Interviewer: The target is small ribosomal subunit protein eS17 from Nitrososphaerota.

Target sequence: MGKVRTRKVKVLAKEILERYPNEISRSFEENKTLAGKLLKGQVSKKLRNRVAGYLTALAKRLEEKQKKEAESVTTSEEGLGLKEGTI

Starting minibinder: SPSTARMKRIIRRLRELANTIEKRIEEATSEKQYARAMVLLSQLYKIAEKYYEKAEKSNPELAKAFERILQRIKNLKSDAMRRLLKLDVDND

Designer: Every structure and binding outcome here is computed rather than measured.

Interviewer: Does Ile10→Met/Ala35→Trp reduce the binder's hold on the target?

Designer: Yes, the predicted hold is reduced. Binder Ile10, in helix 1, grazes target Leu82, and Ala35, in helix 2, rests against target Lys65. The variant cannot be placed reliably. Tryptophan may be too bulky, but neither mutation is tested alone.

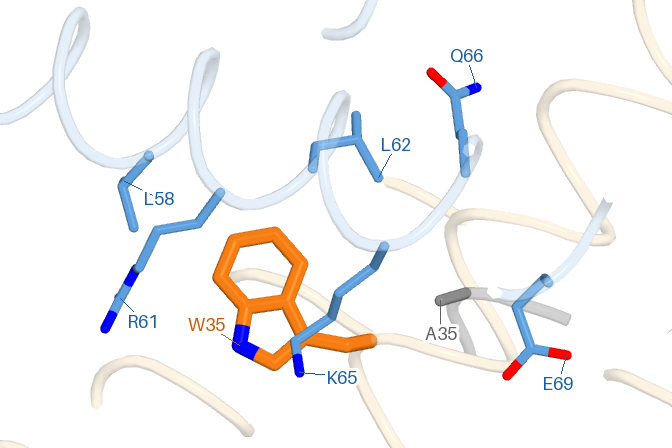
Ala35→Trp near target Lys65 and Gln66, with the old side chain gray, the new one orange and target residues blue. Only one of the repeated predictions is pictured each time, with dashes for its possible hydrogen bonds; the text follows the consensus of the predictions, so the two can differ.

Interviewer: How does Val39→Tyr/Tyr51→Thr affect affinity?

Designer: Predicted affinity decreases, and the binding geometry becomes uncertain. In binder helix 2, Val39 sits against target Gln66 and Ala70, while Tyr51 hydrogen-bonds to target Glu77. A ring could crowd the first site, and threonine may fall short of the second.

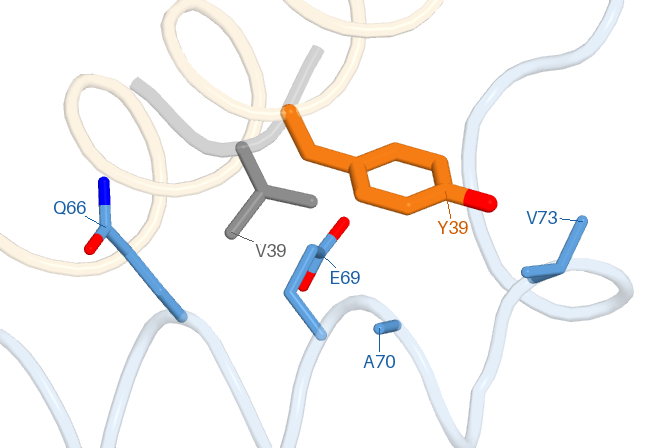
Val39→Tyr beside target Gln66, Ala70 and Val73.

Interviewer: Is Met81→Phe beneficial, detrimental or neutral?

Designer: Detrimental, by prediction. Binder Met81, in helix 3, leans on target Leu62. Phenylalanine is also hydrophobic but yields no dependable complex, suggesting that methionine's flexibility matters.

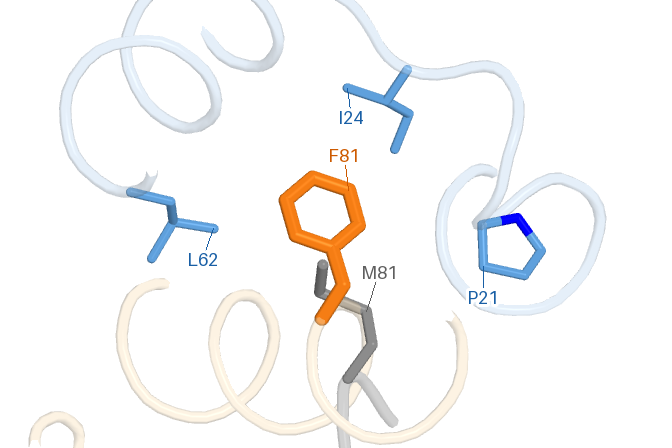
Met81→Phe among target Pro21, Ile24 and Leu62.

Interviewer: Would Arg13→Gln/Val39→Met make a stronger or weaker binder?

Designer: Weaker, as modelled. Binder Arg13, in helix 1, lies against target Leu82. Shortening it might cost contact, or methionine might fit poorly by target Ala70; the structure is too uncertain to tell.

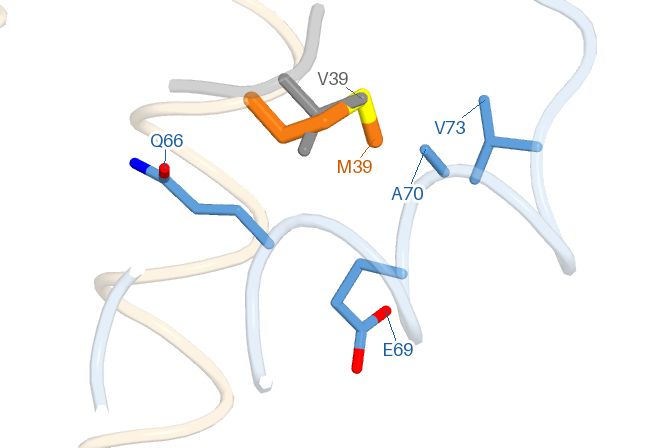
Val39→Met near target Gln66, Glu69 and Ala70.

Interviewer: Does Ala35→Glu/Met38→Thr loosen the hold?

Designer: Yes, the computed hold loosens. These binder positions originally touch target Lys65 and Gln66, respectively. Glutamate beside lysine looks attractive, but no trustworthy arrangement emerges to support that pairing. Threonine may also lack methionine's reach.

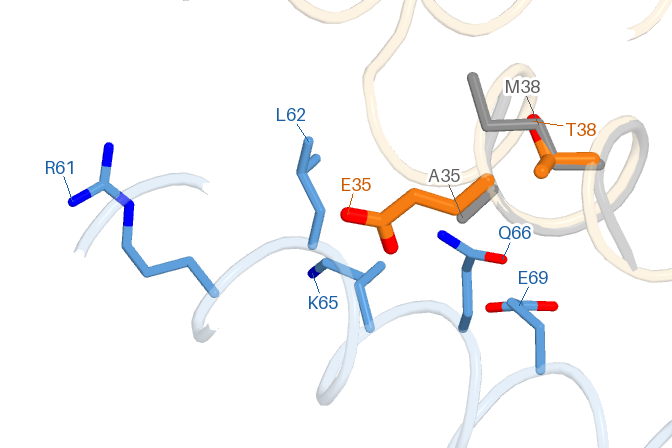
Ala35→Glu/Met38→Thr laid onto the parent's pose, near target Lys65 and Gln66.

Interviewer: Evaluate the effect of Arg9→Glu/Val39→Thr on affinity.

Designer: Expected affinity falls, and the binder's placement is unclear. Its Arg9, in helix 1, only brushes target Thr86. Threonine at 39 keeps valine's shape but brings a hydroxyl toward target Ala70, which may be unfavorable, though the charge reversal could also contribute.

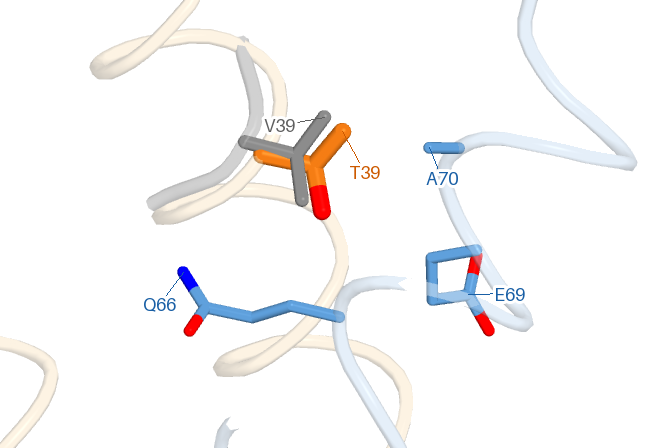
Val39→Thr beside target Gln66, Glu69 and Ala70.

Interviewer: Which label fits Met38→Tyr/Gln43→Ser?

Designer: Detrimental to predicted binding, so the starting design remains the parent sequence. Binder Gln43, in helix 2, meets target Thr75. Serine may cover it poorly, or tyrosine may crowd target Gln66, but no reliable structure settles this.

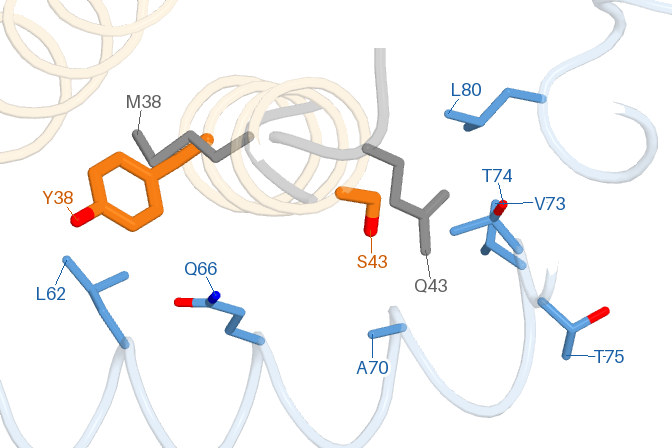
Met38→Tyr/Gln43→Ser with target Leu62, Gln66 and Thr75.

Interviewer: Is the binder stronger or weaker with Leu40→Lys/Gln43→Val?

Designer: Far stronger in the prediction, and this becomes the parent sequence. Binder positions 40 and 43 still meet target Val73 and Thr75, respectively, while binder Leu14 gains contact with target Leu82. Compact, nonpolar valine may let this target loop settle more snugly, although this step cannot separate the mutations.

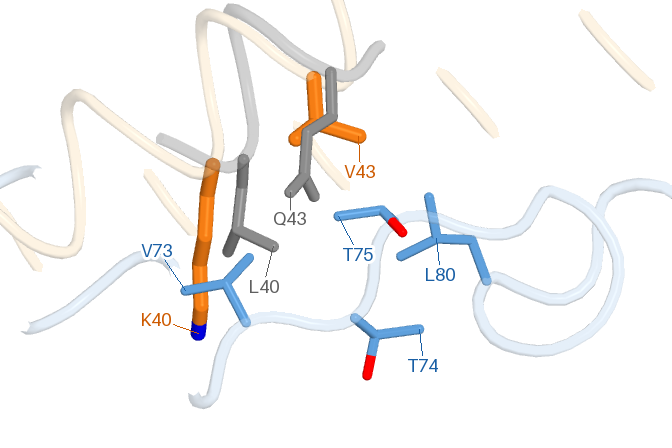
Leu40→Lys/Gln43→Val along target Val73, Thr75 and Leu80.

Interviewer: Does Asp92→Ala reduce the hold?

Designer: No, the modelled hold is about the same, and the parent sequence stays. Asp92, in the binder's terminal loop, forms a salt bridge with target Lys10, whereas alanine has no lasting partner. That bridge appears dispensable.

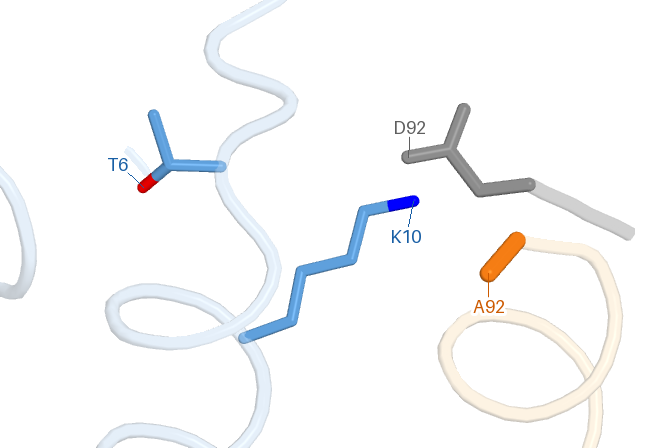
Asp92→Ala near target Thr6 and Lys10.

Interviewer: What does Arg13→Tyr do to affinity?

Designer: Computed affinity decreases. Both side chains touch target Leu82, but only arginine hydrogen-bonds to the backbone of target Leu80. A long, flexible donor seems better suited to reaching that backbone.

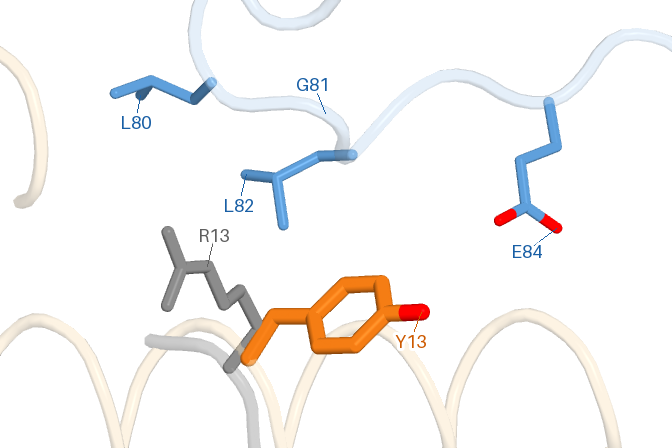
Arg13→Tyr beside target Leu80 and Leu82.

Interviewer: Choose a label for Ile10→Tyr/Asp92→Leu.

Designer: Detrimental, as predicted from the model. Binder Tyr10 hydrogen-bonds to target Glu77 and the backbone of target Leu82. Binder Leu92 replaces the salt bridge with a backbone hydrogen bond to target Lys10 and touches target Arg61, while binder Val89 loses target Lys10. Given those gains, the contacts do not readily explain the decline.

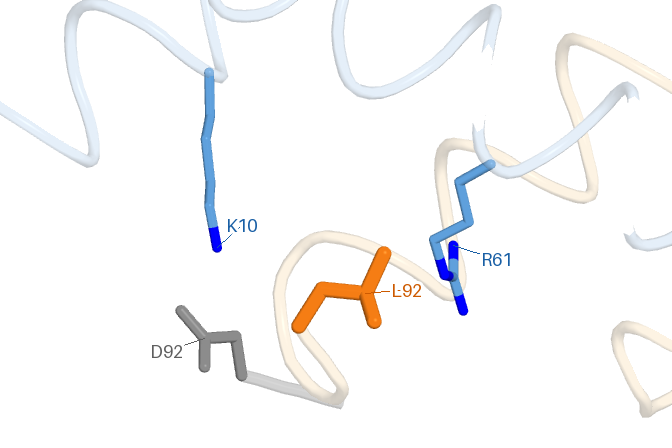
Asp92→Leu near target Lys10 and Arg61, with the old binder laid onto the new pose.

Interviewer: Would Val43→Gln give a stronger or weaker binder?

Designer: Far weaker, by prediction. Glutamine still touches target Thr75 and even adds a hydrogen bond to it, while binder Ala35 loses contact with target Gln66. This reversal isolates valine's importance, so valine stays. Perhaps the hydrogen bond cannot repay the cost of stripping water from glutamine.

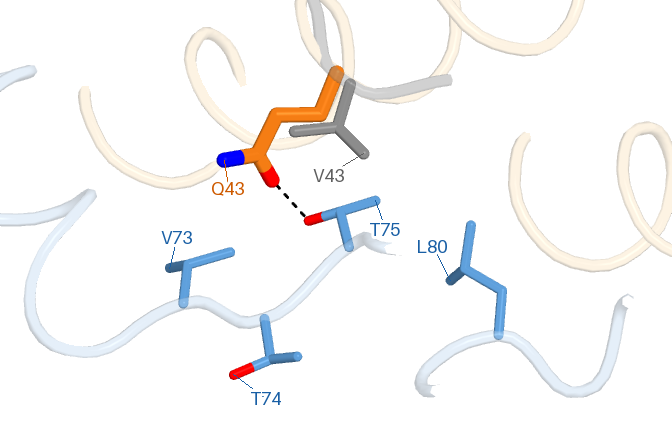
Val43→Gln beside target Thr75 and Leu80.

Interviewer: Does Lys32→Arg/Lys40→Glu weaken the hold?

Designer: No, the predicted hold becomes firmer, and both mutations enter the parent sequence. These helix 2 positions keep their respective target partners, Glu69 and Val73, so the contacts leave the gain unexplained. Arginine may pair better with the target's glutamate, or Glu40 may temper the binder's positive charge.

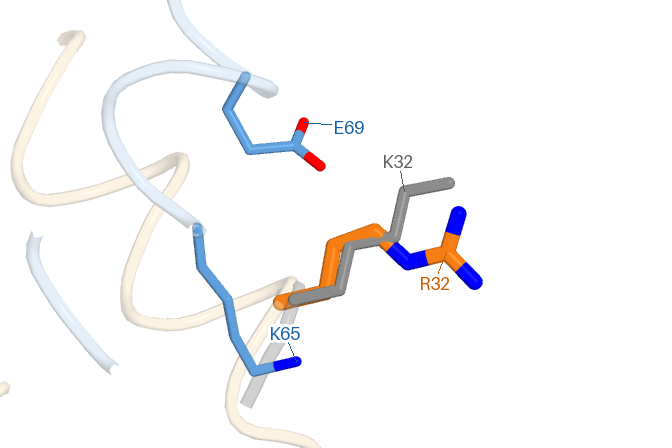
Lys32→Arg near target Lys65 and Glu69.

Interviewer: How does affinity respond to Glu31→Arg/Arg32→Phe?

Designer: Predicted affinity drops sharply, with no credible docking. In the parent sequence, Glu31 forms a salt bridge with target Arg61, and Arg32 lies against target Glu69. The mutations probably put like charges together at the first site and remove an attraction at the second.

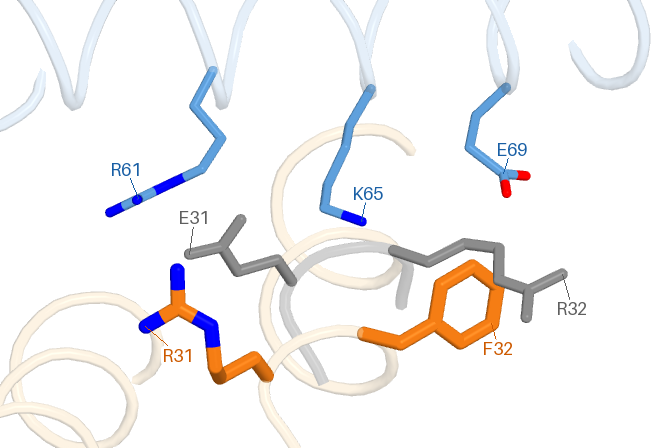
Glu31→Arg/Arg32→Phe with target Arg61, Lys65 and Glu69.

Interviewer: Is Arg36→Ser/Val43→Ser beneficial, detrimental or neutral?

Designer: Strongly detrimental in the model, which leaves the new contacts unresolved. Binder Arg36, in helix 2, forms a salt bridge with target Glu69, hydrogen-bonds to target Ser72 and covers target Val73. Serine is probably too short to replace that network, and too small and polar to replace Val43.

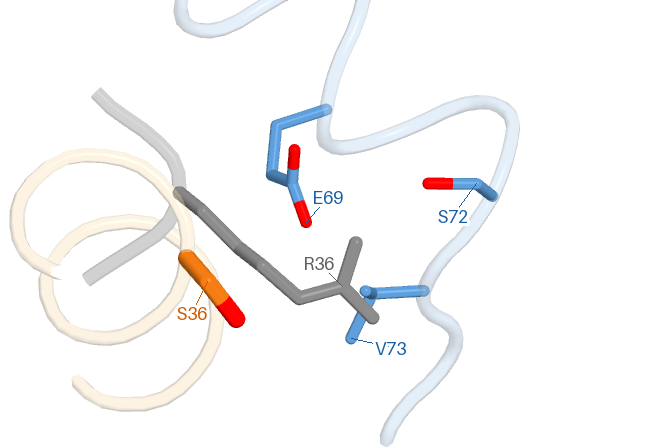
Arg36→Ser near target Glu69, Ser72 and Val73.

Interviewer: Would you call the binder stronger or weaker with Lys86→Ile?

Designer: Far stronger, as computed, and this step gives a new parent sequence. Binder Lys86, in helix 3, has no consistent partner, whereas isoleucine nestles against target Lys14 and Glu18, plausibly on their hydrocarbon stems. Binder Met38 gains target Gln66, and Met81 gains target Pro21 and Asn22. This apparently outweighs losing binder Glu31's salt bridge to target Arg61, Ala35's contact with target Gln66 and Asp88's hydrogen bond to target Tyr54.

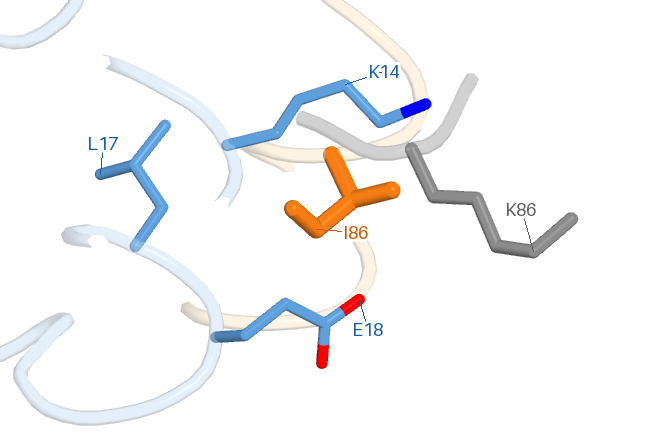
Lys86→Ile beside target Lys14, Leu17 and Glu18.

Interviewer: Does Arg13→Lys/Asp88→Phe reduce the hold?

Designer: No, the expected hold is comparable, and neither mutation is kept. Binder Lys13 retains target Leu82 but loses the hydrogen bond to target Leu80. In helix 3, Phe88 trades salt bridges with target Arg61 and Lys65 for packing against both and target Leu62, while still touching target Leu58. Gains and losses may cancel.

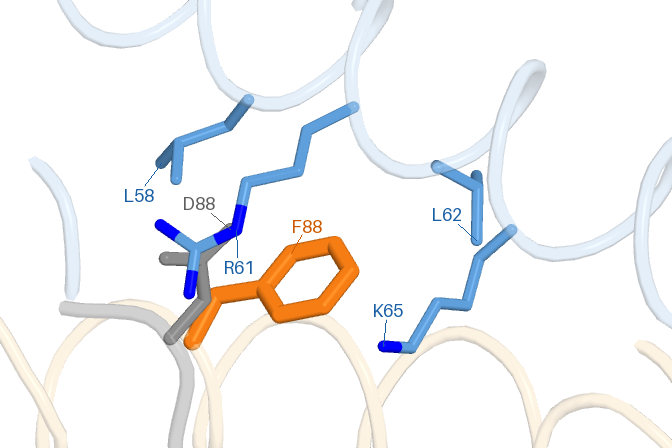
Asp88→Phe among target Leu58, Arg61, Leu62 and Lys65.

Interviewer: Which design is best overall?

Designer: The one carrying Lys32→Arg/Leu40→Glu/Gln43→Val/Lys86→Ile. It is predicted to bind far better than the start, with a confidently modelled interface.

Final sequence: SPSTARMKRIIRRLRELANTIEKRIEEATSERQYARAMVELSVLYKIAEKYYEKAEKSNPELAKAFERILQRIKNLKSDAMRRLLILDVDND

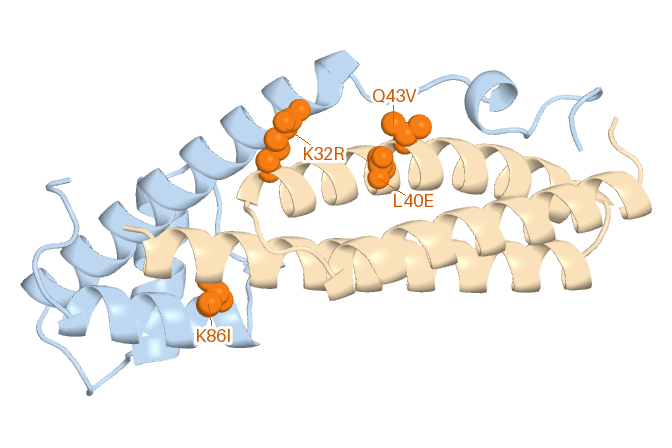
The final complex, with the target pale blue, the binder pale orange and side chains that differ from the start as orange spheres.

Interviewer: What does this target want from a binder?

Designer: The predictions most clearly favor branched, nonpolar side chains at two binder positions: valine at 43 against target Thr75, and isoleucine at 86 against target Lys14 and Glu18. They also favor flexible Met81 by target Leu62, and Arg13 reaching the backbone of target Leu80.

Evidence elsewhere comes from paired mutations and is less direct. It supports small binder residues at 35 and 39, and complementary charges along helix 2. In the final model, binder Glu31 pairs with target Lys65, and binder Arg32 and Arg36 with target Glu69.

The predictions discourage polar replacements at 43, aromatic rings at 13 and 81, and disrupting those charge pairs. An extra hydrogen bond is no guarantee of improvement, and the binder's terminal Asp92 appears to matter little.